The starting design is a helical minibinder of 63 residues, set against a DUF6151 family protein from uncultured Sulfitobacter sp.

Target sequence: MTDVPFSCKCGEIKGTLHGASPTTGNHVRCYCAACRAAVLYTTGHDPEDRGVELYQTTPDKISFQQGRGNLAVFSFNPEKLLRYRASCCGVPMFTMLPTPKFAMAGMMTNLLADTSPIGPVAMEAFVPQPDGTSKHTSVMRLYGGTMWRALIARITGRWKQTSFFDITTCKPVSEVYVPTAQEREQLPL

Starting design: MKMSPRQRRALDSVLRFFRRHGMPGDAPLFFAVFGDDEESAVAFARFLDDADDDDDDYYDRNQ

Co-folded model of the target and the binder:
């Protein structure tokens, strides 16, 4: 397990992913419309069919050395998923469920200084199928690992060690922006 | 101290996931941890909502 530095594109946000390994988190490539839309919305670049690479971990494993105040939060559905981006350079950084009580964090792997500690992509989510449906490569590996990590975080109280929520209100540290109908018009949602 | 309709629907969805994927024996533990709090139960159900390609709750996934 290794601590890995991360930063936003411009360097104003810097932090550390703690205890990274292939087994303490899930290195995933996601093909879902929402992840694709989030990258297009934040960067202007459409990943199309290439997928979006994430490392799923828990919020207590993510600490900031500087620039945490530059995190902005947006969501296409605030009851389902929150998305944290750098307000300073716009890049997407993290995804979270809208409560700290189910501890799950997705991290964009392109922010990591070194991806070797998290291992190769081990799972793919929402892989397009010829009949127009989608499929995960391993439901139990993808969902089971995250469920058990969230359970342990809840039991041990580590869910409270979060930079993303105010634990007294259980609300995000920043106001959640919901993109307008006009902003969403060009997105693959 | 009664369970809200929203909380009940969330836990029913989670139980369906556990049964479908061969985990019925694990459900009581997760319900004890996440089940008494509507916020936790709903988040858990929403996390699992996309697990299968024949999910009947597809509409909630795209809101």
């Amino acid at each position: 397990m290794t601590d890995v530095p991360f930063s936003c594109k411009c360097g104003e946000i810097k932090g550390t992913l703690h205890g990274a390994s292939p087994t303490t988190g899930n290195h995933v490539r996601c093909y879902c419309a929402a992840c694709r839309a989030a990258v297009l919305y934040t960067t202007g670049h459409d990943p199309e069919d290439r997928g979006v690479e994430l490392y799923q971990t828990t919020p207590d494993k993510i600490s900031f050395q500087q620039g945490r105040g530059n995190l902005a939060v947006f969501s296409f559905n605030p009851e389902k998923l929150l998305r944290y981006r750098a307000s300073c350079c716009g890049v997407p950084m993290f995804t979270m469920l809208p409560t700290p009580k189910f501890a799950m964090a997705g991290m964009m792997t392109n922010l990591l200084a070194d991806t070797s500690p998290i291992g190769p992509v081990a799972m793919e989510a929402f892989v397009p199928q010829p009949d127009g449906t989608s499929k995960h490569t391993s439901v139990m590996r993808l969902y089971g690992g995250t469920m058990w990590r969230a359970l342990i975080a809840r039991i041990t109280g580590r869910w409270k060690q979060t930079s993303f929520f105010d634990i007294t209100t259980c609300k995000p540290v920043s106001e959640v922006y919901v993109p307008t109908a006009q902003e969403r018009e060009q997105l693959p949602l | 101290m009664k369970m809200s309709p929203r909380q009940r629907r969330a836990l029913d969805s989670v139980l369906r996931f556990f049964r479908r994927h061969g985990m019925p024996g694990d459900a009581p533990l997760f319900f004890a941890v996440f089940g008494d709090d509507e916020e936790s139960a709903v988040a858990f159900a929403r996390f699992l909502d996309d697990a299968d390609d024949d999910d009947d709750d597809y509409y909630d996934r795209n809101q």

The binder's Phe17, Phe18, His21 and Met23, followed by Leu29, Phe30, Val33 and Phe34 in helix 2, cover a largely hydrophobic target helix running from Val139 to Ile155. From helix 3, Phe44 and Phe47 reach the target's Phe102, while Arg46 forms a salt bridge with the target's Glu79. All structures and binding changes here are computational predictions, unconfirmed by measurement.

Substitutions are always in the binder, and the parent sequence is the best design so far.

## Position 29

If we change Leu29 to Phe, do we lose affinity? Yes, predicted affinity falls, so leucine stays. Leucine lies against the target's Trp148 and Leu151, whereas phenylalanine trades Trp148 for Met147. The binder shifts, and its Phe30 loses the target's Leu151, suggesting that the ring crowds its neighbours.

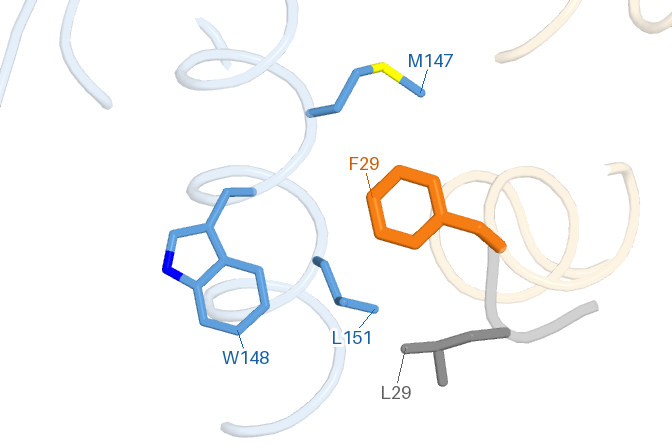
Leu29 to Phe near Met147, Trp148 and Leu151, with the old side chain gray, the new one orange and target residues blue. Dashes in these pictures mark polar contacts in a single prediction; the text follows the consensus of the predictions, so the two can differ.

## Positions 26, 46, 48 and 61

What is the net effect of Asp26 to Tyr, Arg46 to Lys, Leu48 to Ile and Arg61 to Lys together? A net gain in predicted binding, making this variant the parent sequence.

Aspartate only grazes the target's Trp148, but tyrosine lies across Gly144, Met147 and Trp148, plausibly because a ring suits this nonpolar patch better than a charge. Lys46 keeps the salt bridge to the target's Glu79 but drops a backbone hydrogen bond. Ile48 retains the target's Tyr143 and loses Met147, while position 61 makes no lasting contact either way. The pose moves, and no substitution can be credited individually.

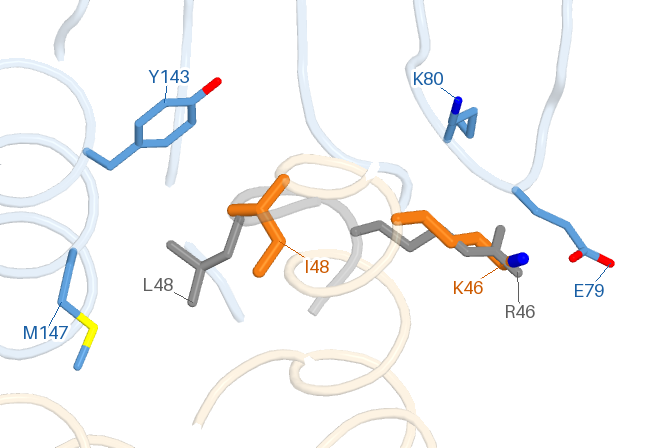
Arg46 to Lys and Leu48 to Ile, with target Glu79, Lys80, Tyr143 and Met147.

## Position 39

Does the Glu39 to Asp variant gain or lose affinity? Neither; predicted affinity is about the same, and glutamate stays. Both acids merely brush the target's Thr99, so shortening the side chain probably has little to disturb.

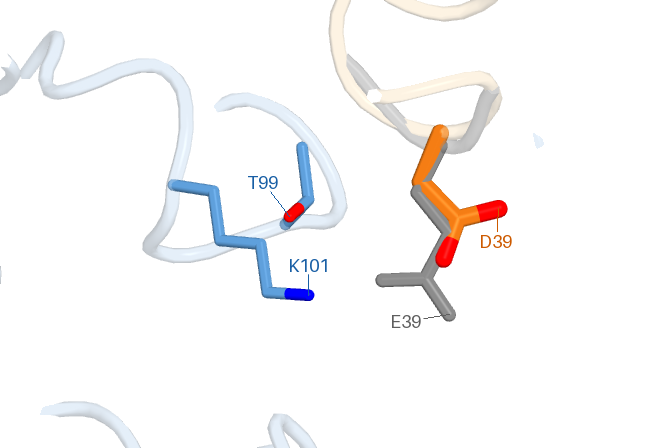
Glu39 to Asp, with target Thr99 and Lys101.

## Position 29 again

If we change Leu29 to Ala, do we lose affinity? No, we are predicted to gain it, and alanine enters the parent sequence. Leucine rests on the target's Leu151, which alanine hardly reaches, so added contact cannot explain the gain. Given the phenylalanine result, less bulk may let helix 2 settle more comfortably.

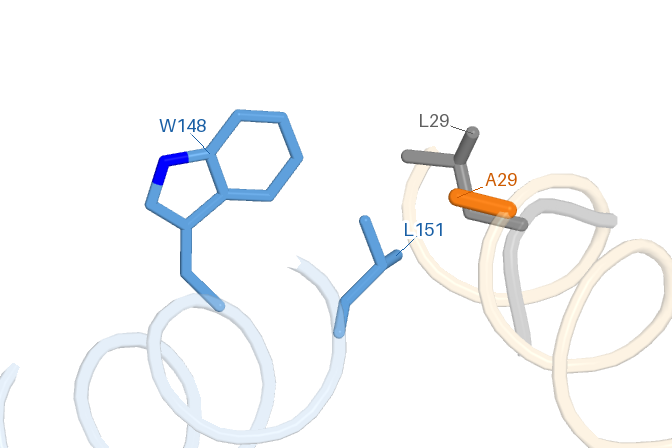
Leu29 to Ala, with target Trp148 and Leu151.

## Positions 30, 33, 34 and 54

What happens to binding with Phe30 to Tyr, Val33 to Trp, Phe34 to Tyr and Asp54 to Trp? A large net loss is predicted, and the variant is set aside.

Tyr30 loses the target's Phe102, and Trp33 loses Arg154 and Ile155. Tyr34 gives up all of phenylalanine's contacts with the target's Phe102, Ala150, Leu151 and Arg154. In the shifted pose, Trp54 finds new target surface around Phe76 and Arg184, evidently without compensating. Extra bulk and hydroxyl groups may fit poorly on helix 2's hydrophobic face, though their effects are not separated.

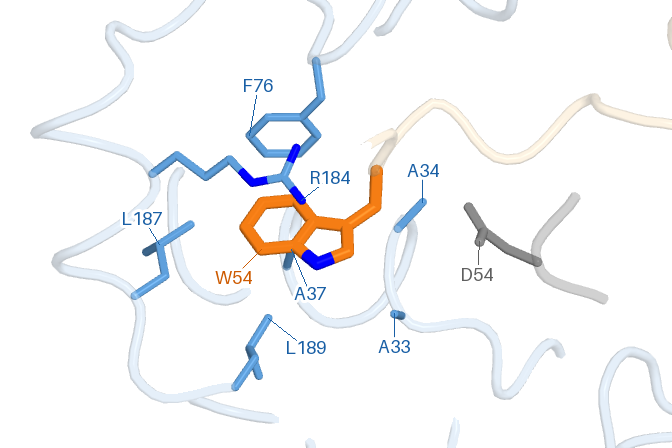
Asp54 to Trp, with the old binder laid onto the new pose, near target residues including Phe76, Arg184 and Leu187.

## Position 47

Does the Phe47 to Leu variant gain or lose affinity? Neither, by prediction, so phenylalanine remains. Leucine keeps the target's Met104 and Tyr143 but lets go of Leu97, suggesting that a smaller hydrophobic side chain does most of the ring's work.

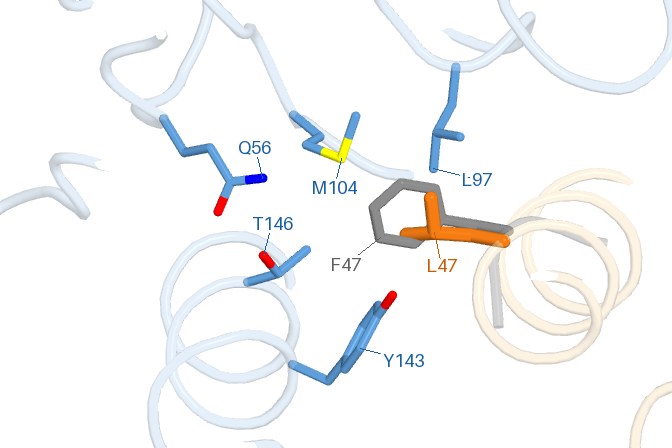
Phe47 to Leu, with target residues including Leu97, Met104 and Tyr143.

## Position 50

If we change Asp50 to Pro, do we lose affinity? No, modelled affinity is kept, and the parent sequence stands. Proline still touches the target's Phe126 but cannot make aspartate's salt bridge to Lys80. The pose shifts and the binder's Asp55 pairs with that lysine instead, perhaps offsetting the loss.

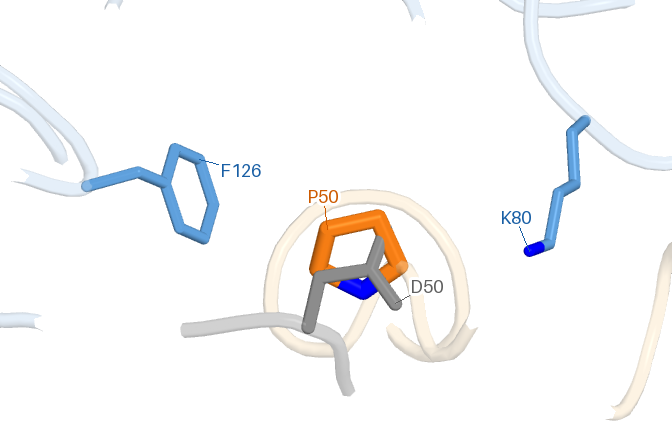
Asp50 to Pro, with target Lys80 and Phe126.

## Positions 23 and 29

What is the net effect of Met23 to Leu with Ala29 to Ser? A large loss in predicted binding; neither is kept. Leucine meets the target's Met140 as methionine does, and serine touches Leu151 more than alanine does. These contacts do not explain the loss, although a hydroxyl beside leucine could be unfavorable.

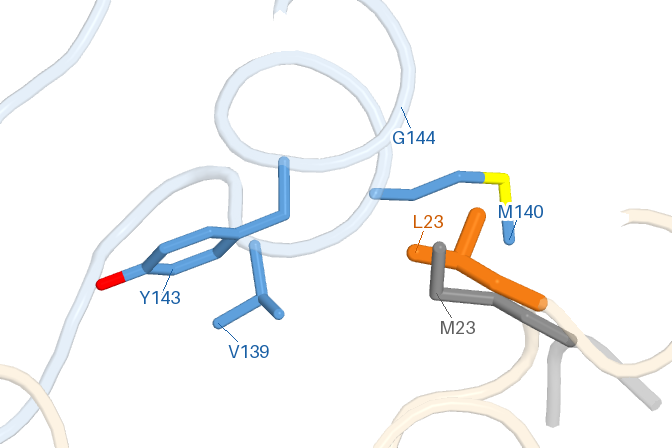
Met23 to Leu, with target Val139, Met140, Tyr143 and Gly144.

## Positions 29 and 37

Does the variant with Ala29 to His and Asp37 to Tyr gain or lose affinity? It is predicted to lose a great deal and is dropped. No reliable bound arrangement emerges, so new contacts cannot be read. Tyrosine removes the charge that pairs with the target's Arg154, and histidine restores bulk near Leu151; either could be responsible.

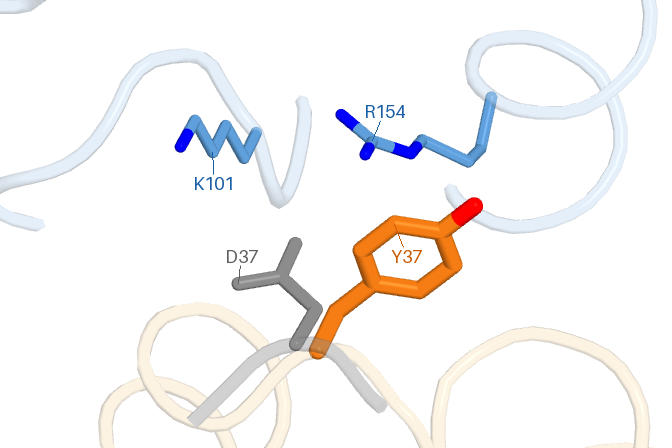
Asp37 to Tyr, with target Lys101 and Arg154.

## Position 17

If we change Phe17 to Leu, do we lose affinity? Yes, predicted affinity falls sharply, so phenylalanine stays. The ring spans the target's Val139 and Tyr143, while leucine reaches only Tyr143. The binder also shifts, breaking its salt bridges to the target's Glu79 and Lys80. The ring may help hold the whole pose.

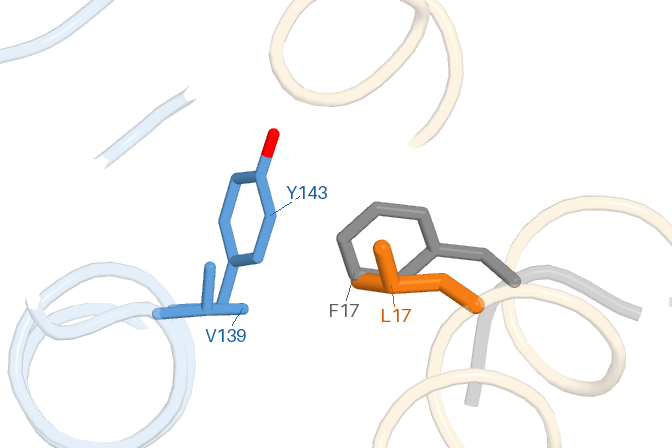
Phe17 to Leu, with target Val139 and Tyr143.

## Positions 50 and 51

What is the net effect of Asp50 to Gln with Ala51 to Gly? Essentially none is predicted, and the parent sequence stands. Glutamine keeps the target's Phe126 without the Lys80 salt bridge, and glycine loses alanine's contacts with His136 and Tyr143. As the pose shifts, the binder's Asp56 pairs with the target's Arg184, possibly compensating.

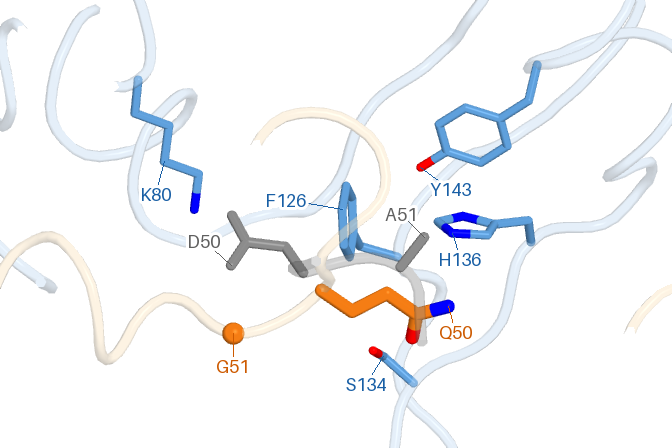
Asp50 to Gln and Ala51 to Gly, with target residues including Lys80, Phe126, His136 and Tyr143.

## Position 39 again

With Ala29 now in place, does Glu39 to Asp gain or lose affinity? Neither; the prediction again hardly moves, and glutamate stays. Aspartate sits more firmly against the target's Thr99 this time, but that contact seems to count for little.

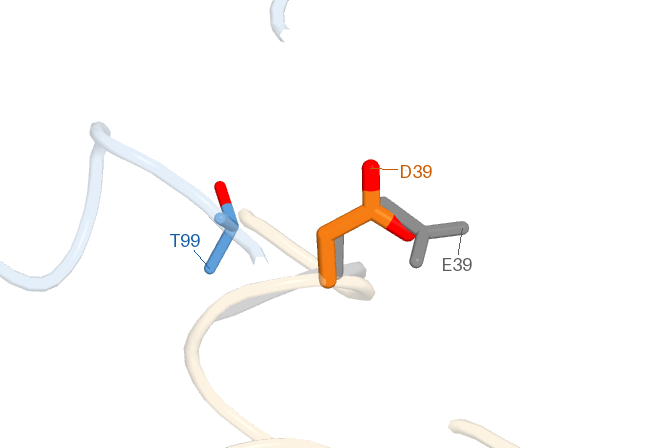
Glu39 to Asp, with target Thr99.

## Positions 46 and 50

If we change Lys46 to Pro and Asp50 to Glu, do we lose affinity? Yes, predicted affinity falls steeply, and both are discarded. The complex cannot be modelled with confidence. Proline removes the charge facing the target's Glu79 and may disrupt helix 3. It is the likelier cause, since position 50 tolerates other substitutions, but glutamate is untested alone.

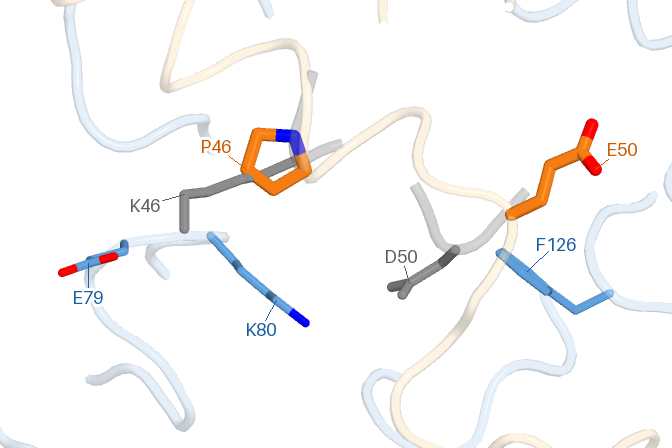
Lys46 to Pro and Asp50 to Glu, with target Glu79, Lys80 and Phe126.

## Position 21

What is the net effect of His21 to Leu? A large loss in predicted binding, so histidine remains. Both side chains touch the target's Val139, and although the pose shifts, the contacts offer no clear explanation.

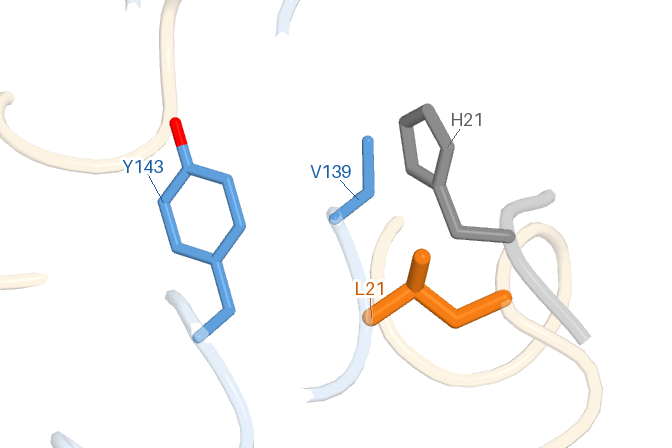
His21 to Leu, with target Val139 and Tyr143.

## Position 57

Does the Asp57 to Asn variant gain or lose affinity? Neither, by computation, and aspartate stays. This helix 4 position has no persistent target contact with either residue, which probably makes its charge unimportant.

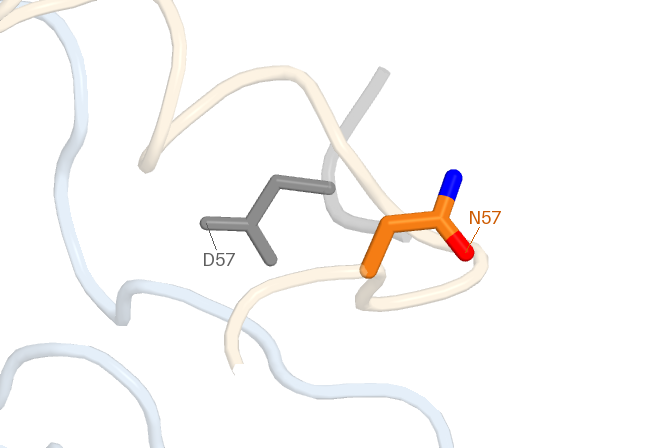
Asp57 to Asn, with the old binder laid onto the new pose and no target residue close enough to draw.

## Positions 23 and 50

If we change Met23 to Arg and Asp50 to Pro, do we lose affinity? No, we are predicted to gain it, and both join the parent sequence.

Arginine keeps methionine's contact with the target's Met140, presumably through its long hydrocarbon stem. Proline again retains Phe126 and gives up the Lys80 salt bridge. The shifted pose brings the binder's Phe17, Phe18 and His21 onto the target's Met140. Proline alone made little difference, so the gain probably comes from arginine or from the pairing.

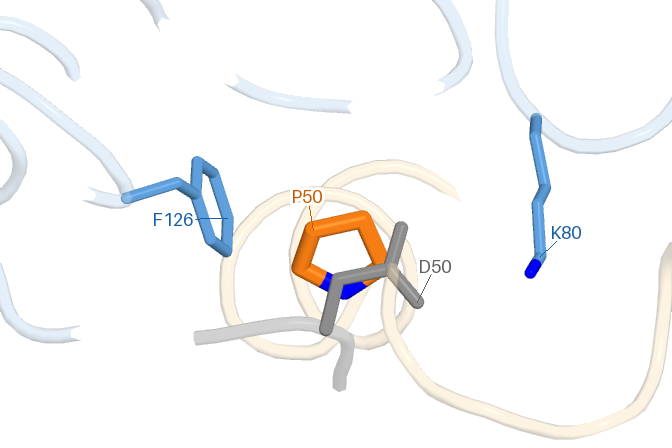
Asp50 to Pro, with target Lys80 and Phe126.

## Positions 17, 23, 39 and 52

What is the net effect of Phe17 to Tyr, Arg23 to Ala, Glu39 to Lys and Asp52 to Gln? A large loss in predicted binding; none is kept.

Tyr17 and Lys39 gain hydrogen bonds to the target's His136 and Pro98 backbone, respectively, while Gln52 loses aspartate's backbone hydrogen bond to Lys80. Ala23 scarcely reaches the target's Met140, and the binder's Tyr17, Phe18 and His21 all leave it. Uncovering that methionine may outweigh the new bonds, though no single substitution can be blamed.

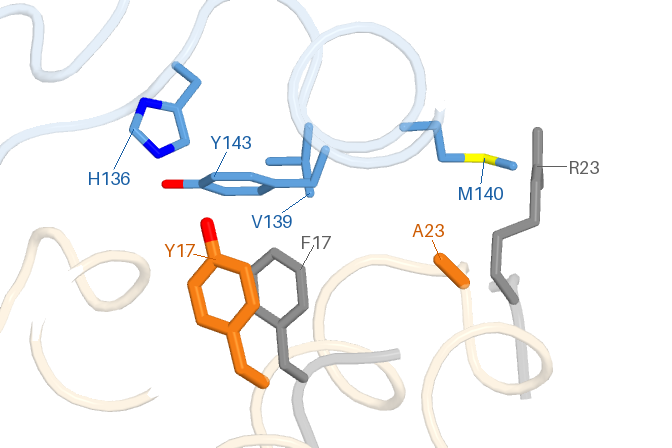
Phe17 to Tyr and Arg23 to Ala, with target His136, Val139, Met140 and Tyr143.

## What the target wants

The best design carries Met23 to Arg, Asp26 to Tyr, Leu29 to Ala, Arg46 to Lys, Leu48 to Ile, Asp50 to Pro and Arg61 to Lys. It is predicted to bind far better than the start, with a confidently modelled interface.

Final design: MKMSPRQRRALDSVLRFFRRHGRPGYAPAFFAVFGDDEESAVAFAKFIDPADDDDDDYYDKNQ

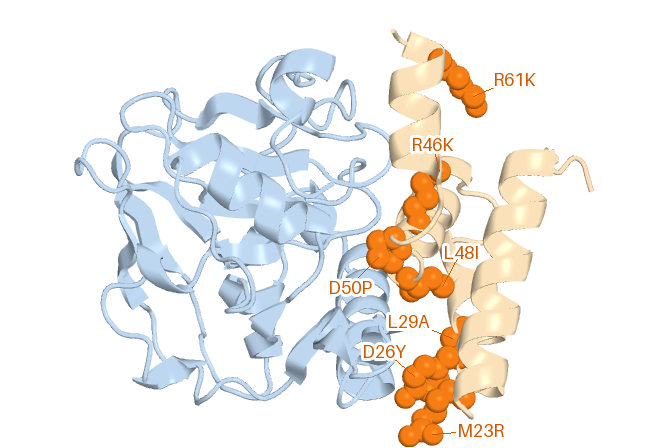
The final complex, with the target pale blue, the binder pale orange and side chains that differ from the start as orange spheres.

The predictions favor close coverage of the target's hydrophobic helix. Around its Val139 and Met140, the binder does best with rings at Phe17, Phe18 and His21 and a long arginine at 23. Farther along, Tyr26 covers the target's Met147 and Trp148, position 29 prefers a small alanine, and the nonpolar Phe30, Val33 and Phe34 cover the surface from Phe102 to Leu151 and Ile155.

Binder position 47 accepts phenylalanine or leucine against the target's Met104 and Tyr143. The best design also keeps Asp37 near the target's Arg154 and Lys46 near Glu79, though neither charge is removed in isolation. Position 50 is fairly permissive, and conservative changes at 39 and 57 matter little.

The predictions argue against leucine at 17 or 21 and phenylalanine at 29. Less certainly, since these come with other substitutions, they also disfavor proline within helix 3 and bulkier or more polar residues at 30, 33 and 34.